# Designing a minibinder against HSP15

Let's begin with an arginine. It sits in a loop of our target, with other arginines nearby and a partly hydrophobic strand surface alongside. That target is a putative heat shock protein 15 (HSP15) from Erythrobacteraceae, possibly just one domain of it.

Here is the target: MNSTSGEEGTMRLDRLLVFLRFARTRSIAKAMILSGRMRLNSTRITKISCEVGVGDVLTLAYRGEICVARIEKLPDRRLSPSEAERAWSRMA

And here is our 85-residue starting binder: MKSKKRDKRLLRQLNRLIKAAQSYAFYLDGESKKKKKELKRKLRKANRIYQKYKKIVKKSDDKELKQKLRIFKEILDFLSDIVNE

A model of the two together, with the target as the first chain:
Amino acid sequence: MNSTSGEEGTMRLDRLLVFLRFARTRSIAKAMILSGRMRLNSTRITKISCEVGVGDVLTLAYRGEICVARIEKLPDRRLSPSEAERAWSRMA
Amino acid sequence: MKSKKRDKRLLRQLNRLIKAAQSYAFYLDGESKKKKKELKRKLRKANRIYQKYKKIVKKSDDKELKQKLRIFKEILDFLSDIVNE
């Protein structure tokens, strides 16, 4: 599925993972991407330069579960847990 | 009417399959050859089930069914990526 940038364009996936609290640090986020254990829009990704936009679908292991998440907002800072919950929606 | 009833049944079945596939996270211990072998076996079976549902859902106009099928496939592909790394 081709990704189409939303209202704010795109941002680095490694920053998004930190800002949405999927990863604690940029180093952890980069390791997650490099491991090849992440998918974006039905495609396996391994490049740390990868970018993400609103409407993109991300699949990753999160809190011991396989999470399929649609990105709803591109944050400009690390969000609180409640803010982060509003920035993505769980598809599964 | 019968199409709607069938689609509701298919949706329940797909939701159960999605939950079952999500439970395969148990097998993501990368150091266990036994768990990896078992995950491969489960994935082969799950992919056969996916192909069956793909044919059925292709004939339906129900967008929720099509979305659930894509989610099921996405979870299987995620697991396949890991088991084949």

Every structure we discuss is computed, and each sequence change is judged by how a model rates the interface, so nothing here is measured.

Our arginine is the target's R39, and the binder's third helix meets it with E74, D77, F78 and D81. Replacements always refer to the binder. Each mutant is built on the incumbent, the best design so far, and compared with it. Replacements come in threes, so explanations are inferences.

## L28G, I75P, D77T

This mutant is predicted to weaken binding greatly. T77 still lies against target R39 but loses the salt bridge. P75 keeps contact with target I66, though proline may distort the helix, and G28 gives up a marginal contact.

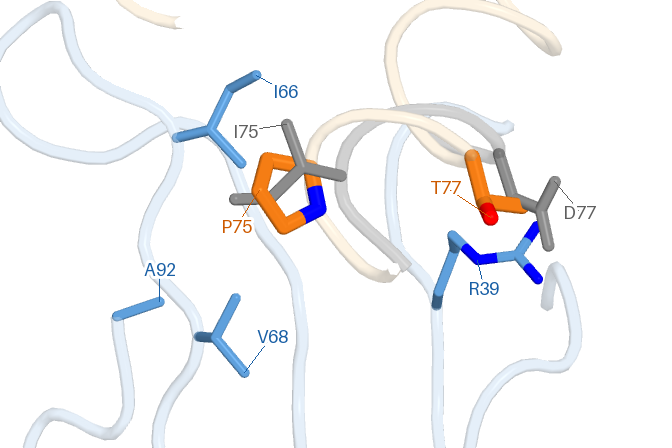
I75P and D77T near target R39 and I66, with old side chains gray, new ones orange and target residues blue. Each close-up shows one of several predicted models, with close polar atoms joined by dashes; a bond that most other predictions lack is treated as absent in the text.

## I18F, E74I, E85D

Predicted affinity falls sharply. Binder E74 pairs with target R39 and hydrogen-bonds to S42 and T59; isoleucine can do neither, offering only packing against target T59 and V68. D85 switches its salt bridge from target R37 to R44, while F18 finds no steady partner.

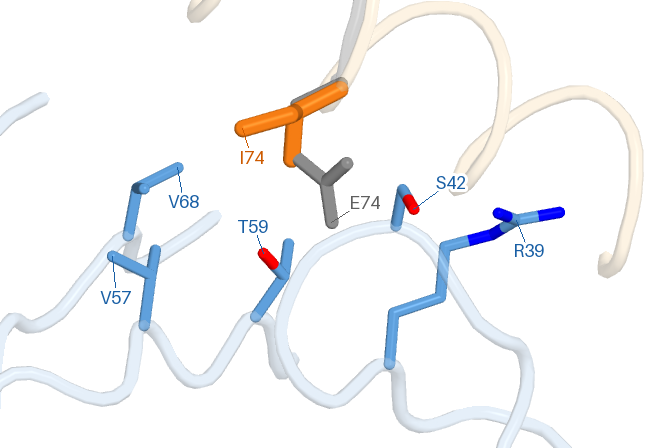
E74I with target R39, S42, T59 and V68.

## G30E, I71Y, F78Q

The modelled interface deteriorates badly. Binder F78 covers target R39, T59, L60, A61 and I66. Glutamine adds a hydrogen bond to target R37's backbone but leaves L60 and A61, probably a poor trade. Y71 shifts from target M91 to V68 and A92, and E30 stays clear.

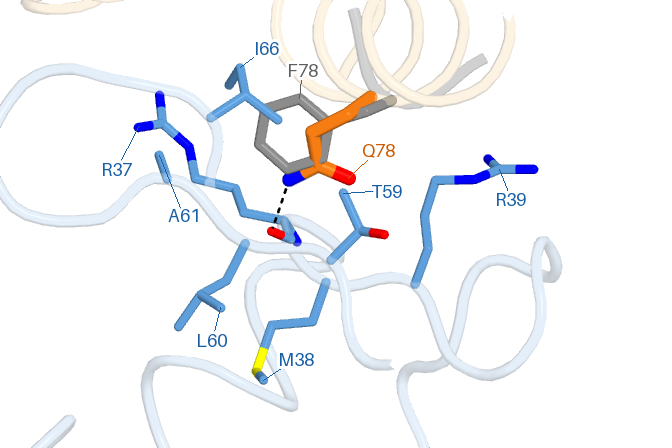
F78Q with target R37, R39, L60, A61 and I66.

## K63A, I71V, E85D

Here predicted affinity is essentially unchanged, and the incumbent stays. Valine reaches target M91 as isoleucine does, position 63 lies outside the interface, and D85 again exchanges target R37 for R44. That exchange seems tolerable.

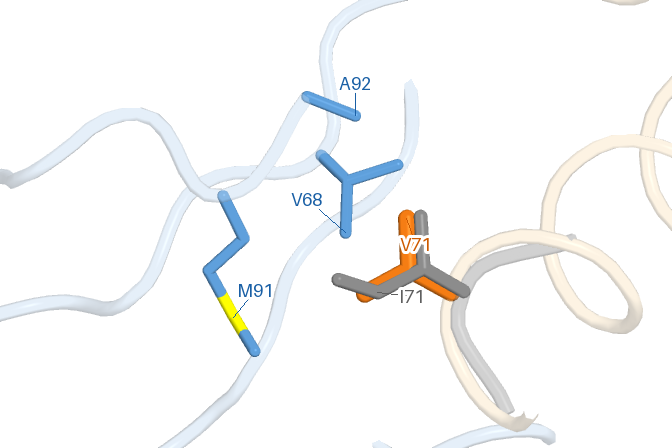
I71V with target V68, M91 and A92.

## I71M, E74Q, F78E

Predicted binding is far weaker. The model cannot place this mutant reliably, so we have no new contacts to read. Plausibly, it is costly to neutralize a partner of target R39 while putting a charge where the phenyl ring was.

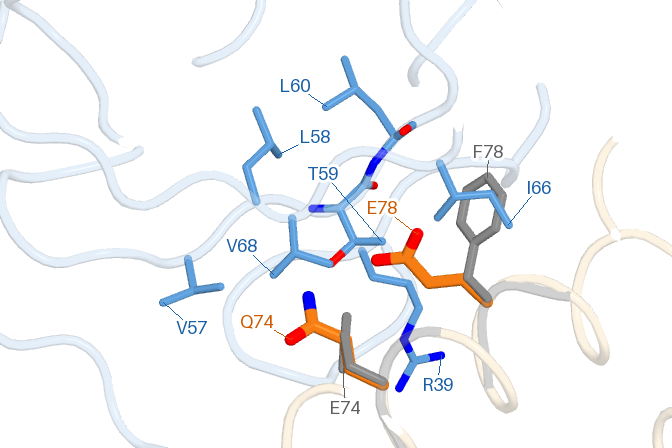
F78E and E74Q laid onto the earlier design's pose, near target R39, T59 and I66.

## Q22I, I71H, E85D

We see a large drop in predicted affinity. I22 rests against target E65 but loses glutamine's hydrogen bond to the I66 backbone. H71 actually gains contacts, with target V68 and A92, though a polar ring may suit this greasy spot poorly.

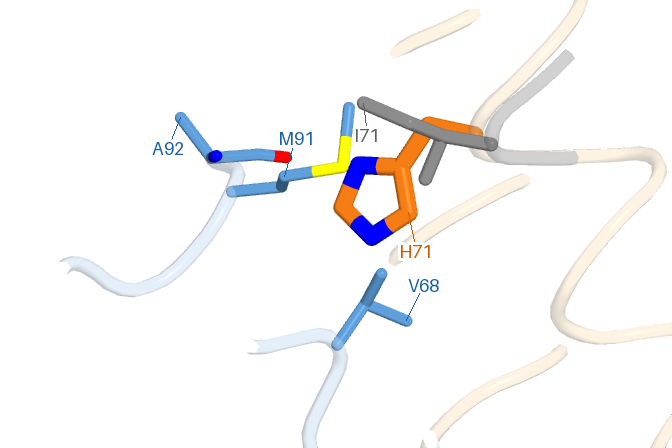
I71H with target V68, M91 and A92.

## A25F, E74N, F78Q

These replacements are predicted to weaken binding severely. N74 keeps a hydrogen bond to target T59, but neither it nor binder D77 forms a salt bridge with R39. Q78 loses target L60, A61 and I66. F25 spreads over target A61, E65 and I66, apparently without compensating.

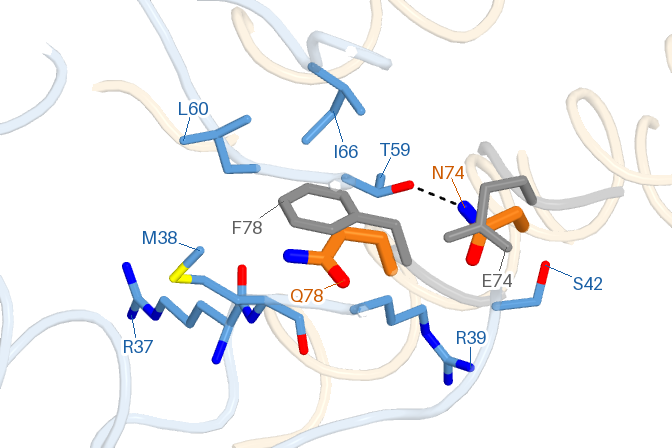
F78Q and E74N with target R39, S42, T59 and I66.

## I18Y, D77N, E85N

Predicted affinity is lower. Two acids become amides, which touch target R39 and R44 but form no salt bridges, and Y18 only grazes target I66. Charge, beyond mere contact, seems to matter beside these arginines.

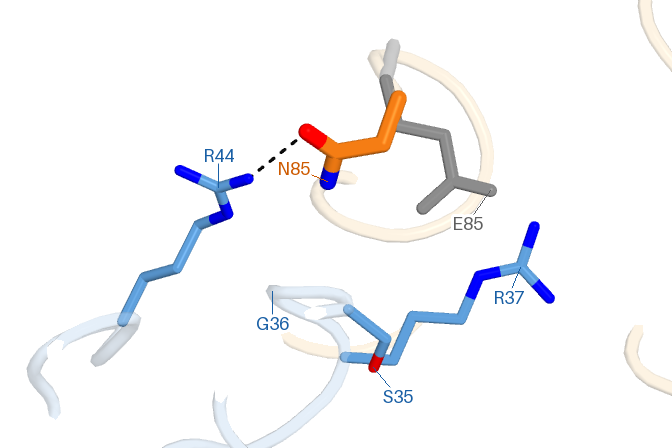
E85N with target R37 and R44.

## D77W, F78Y, D81E

The modelled interface is much poorer. W77 trades a salt bridge to target R39 for packing, while E81 preserves its own. Y78 adds hydrogen bonds to the backbone of target R37 and A61, so notice that extra bonds guarantee nothing. Binder E85 also loses its pairing with R37.

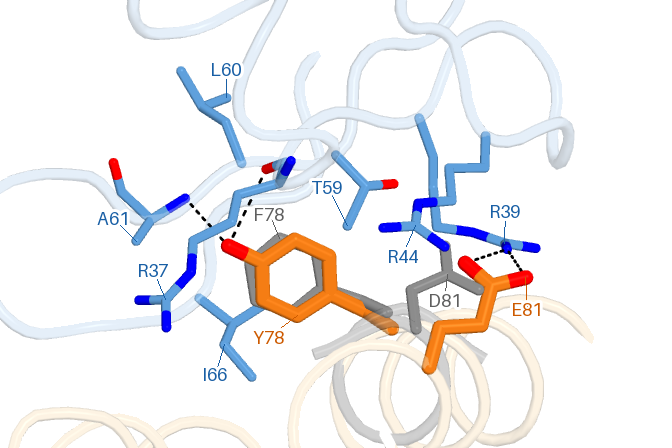
F78Y and D81E with target R37, R39, R44 and A61.

## E74L, D77W, D81E

Binding is predicted to suffer heavily. L74 contacts only target V68, and W77 and E81 merely lie against target R39. All three salt bridges to that arginine are gone, which likely explains much of the loss.

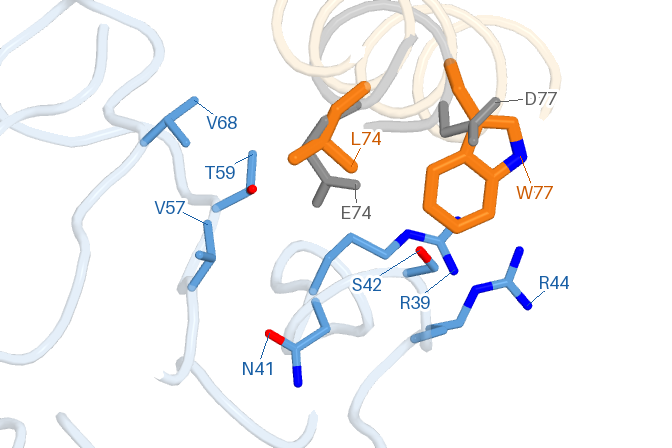
E74L and D77W with target R39, S42 and V68.

## Q22R, Q67Y, E85D

The modelled interface improves, and this mutant becomes the incumbent. R22 keeps the hydrogen bond to target I66, pairs with E65 and reaches the backbone of the terminal A92, despite the nearby positive charge of target R90. Y67 settles against target M91, which glutamine only brushes, and D85 pairs with target R44. The gain may come from extending the interface toward the target's C-terminus.

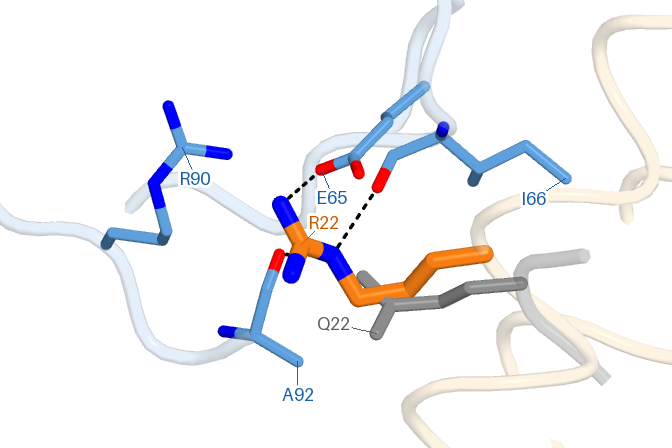
Q22R with target E65, I66, R90 and A92.

## R22A, D77K, D85E

This combination is predicted to weaken binding. A22 retains only a backbone-to-backbone hydrogen bond with target I66. K77 puts a positive charge beside target R39, presumably turning attraction into repulsion, and E85 returns to target R37.

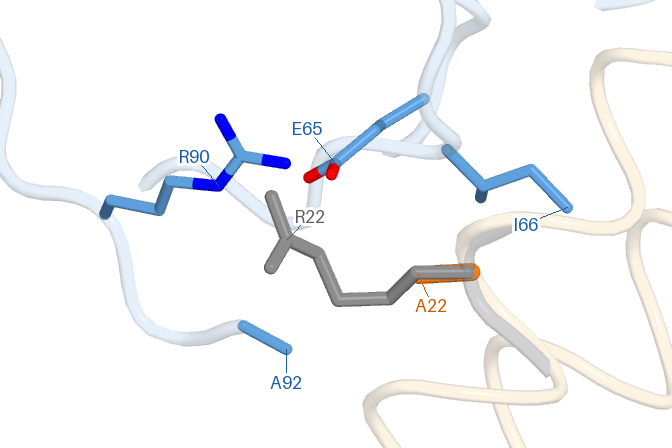
R22A with target E65, I66, R90 and A92.

## N15Q, L79A, D81E

Predicted affinity is higher, and we carry all three replacements forward. Q15, one methylene longer than asparagine, hydrogen-bonds to target A92's backbone, as binder Y67 now does too. E81 keeps the salt bridge to target R39. A79 nearly lets go of target I66, and binder R22 loses its salt bridge to E65, so neither contact appears essential.

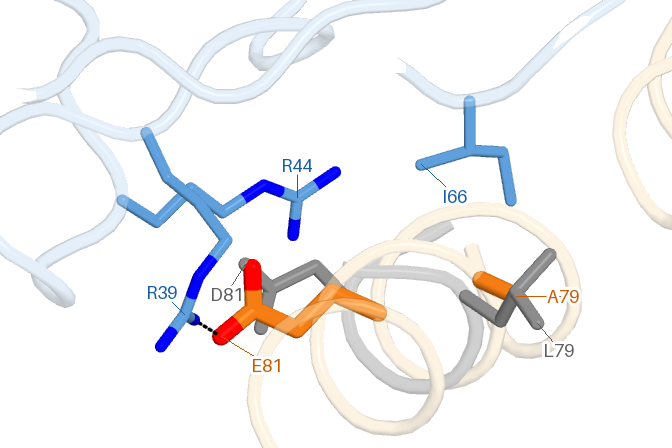
D81E and L79A with target R39, R44 and I66.

## A21L, A25I, F78M

The modelled interface worsens considerably. M78 keeps most of the ring's partners but loses target A61; a flexible chain may fill this space less well. I25 moves from target E65 to I66, L21 has no steady contact, and binder Q15 loses its bond to A92.

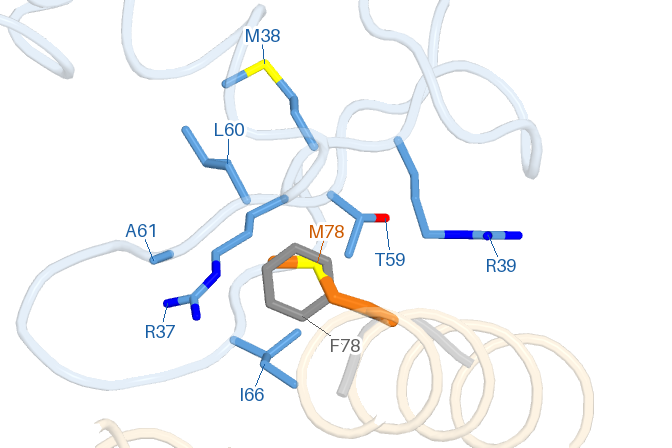
F78M with target R37, R39, A61 and I66.

## I18S, I71W, A79W

Predicted affinity ends up far lower. W71 adds target V57 to its contacts, W79 meets target I66, and S18 has no lasting partner. The two large rings may disturb the fit, since binder Q15, L28 and Y67 each lose a contact.

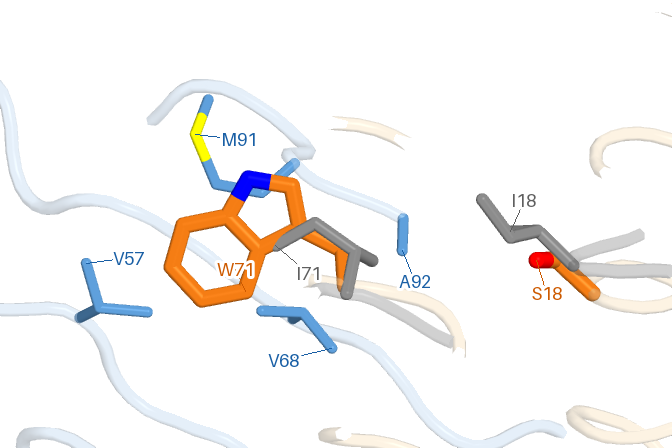
I71W and I18S with target V57, V68, M91 and A92.

## R22K, S23T, I82L

Predicted binding holds about level, so we keep the incumbent. K22 pairs with target E65, L82 takes over the packing against target R37, and T23 stays off the interface. Binder positions 15, 22 and 67 lose their hydrogen bonds to target A92, which cautions us against overrating those bonds.

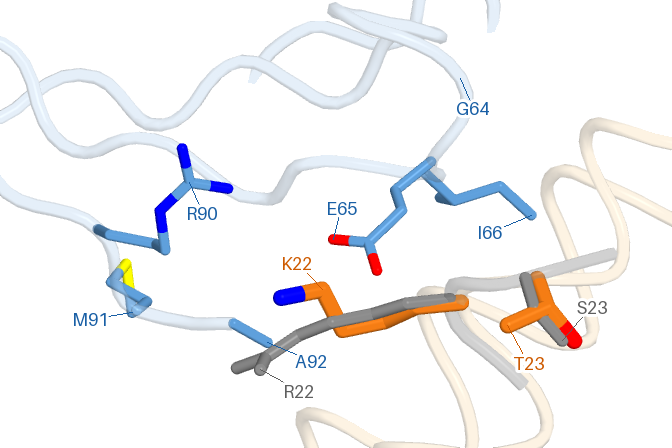
R22K and S23T with target E65, I66, R90 and A92.

## K2L, K58A, K63A

The modelled interface is neither better nor worse, and the incumbent remains. None of these positions makes steady contact with the target, before or after. Removing distant positive charges brings no evident benefit.

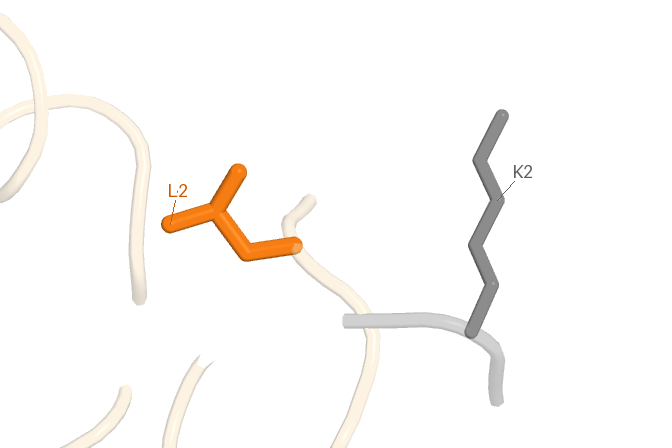
K2L, with the old binder laid onto the new pose and no target residue close enough to draw.

## Y24K, E74T, A79L

This mutant is predicted to bind much more weakly. T74 only touches target T59, losing the salt bridge to R39 and both hydrogen bonds, the likeliest cause. L79 restores packing on target I66, while K24 gives up a faint contact there.

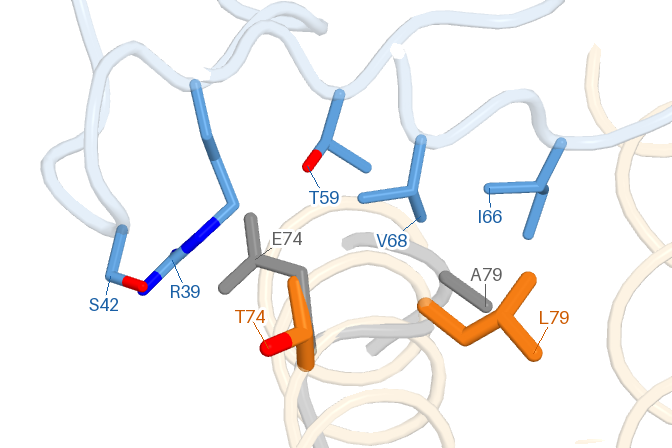
E74T and A79L with target R39, S42, T59 and I66.

## The design we end with

Our best design carries N15Q, Q22R, Q67Y, L79A, D81E and E85D. Its modelled interface is confident and improves on the start.

Here is its sequence: MKSKKRDKRLLRQLQRLIKAARSYAFYLDGESKKKKKELKRKLRKANRIYQKYKKIVKKSDDKELKYKLRIFKEILDFASEIVND

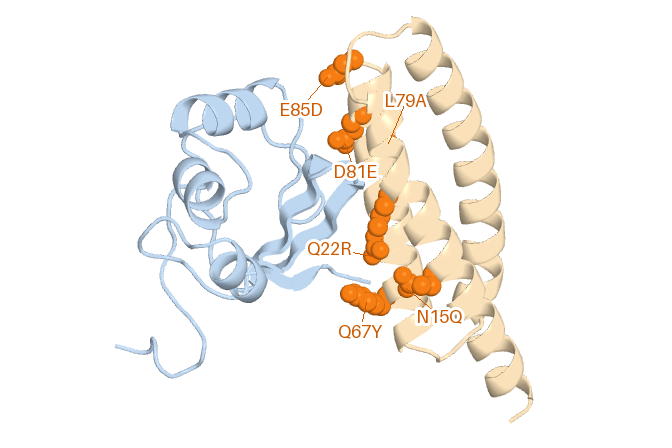
The final complex, with the target pale blue, the binder pale orange and changed side chains as orange spheres.

So what does this target want? The predictions favor acids around its R39: glutamate at binder position 74, which also hydrogen-bonds to target S42 and T59, aspartate at 77, and either acid at 81. Another acid at 85 pairs with target R37 or R44. They favor phenylalanine at 78, between those arginines and target T59, L60, A61 and I66. Every mutant altering 74, 77 or 78 has lower predicted affinity, though none changes one position alone.

Around that core, the predictions favor modest aliphatic side chains at binder positions 71, 75 and 82, and a long basic one at 22, facing target E65. Tyrosine at 67 and glutamine at 15 reach the target's C-terminus, with less certain individual value. They disfavor stripping or reversing the charges beside target R39, swapping out the phenyl ring, putting rings at 71, and introducing proline into the binding helix.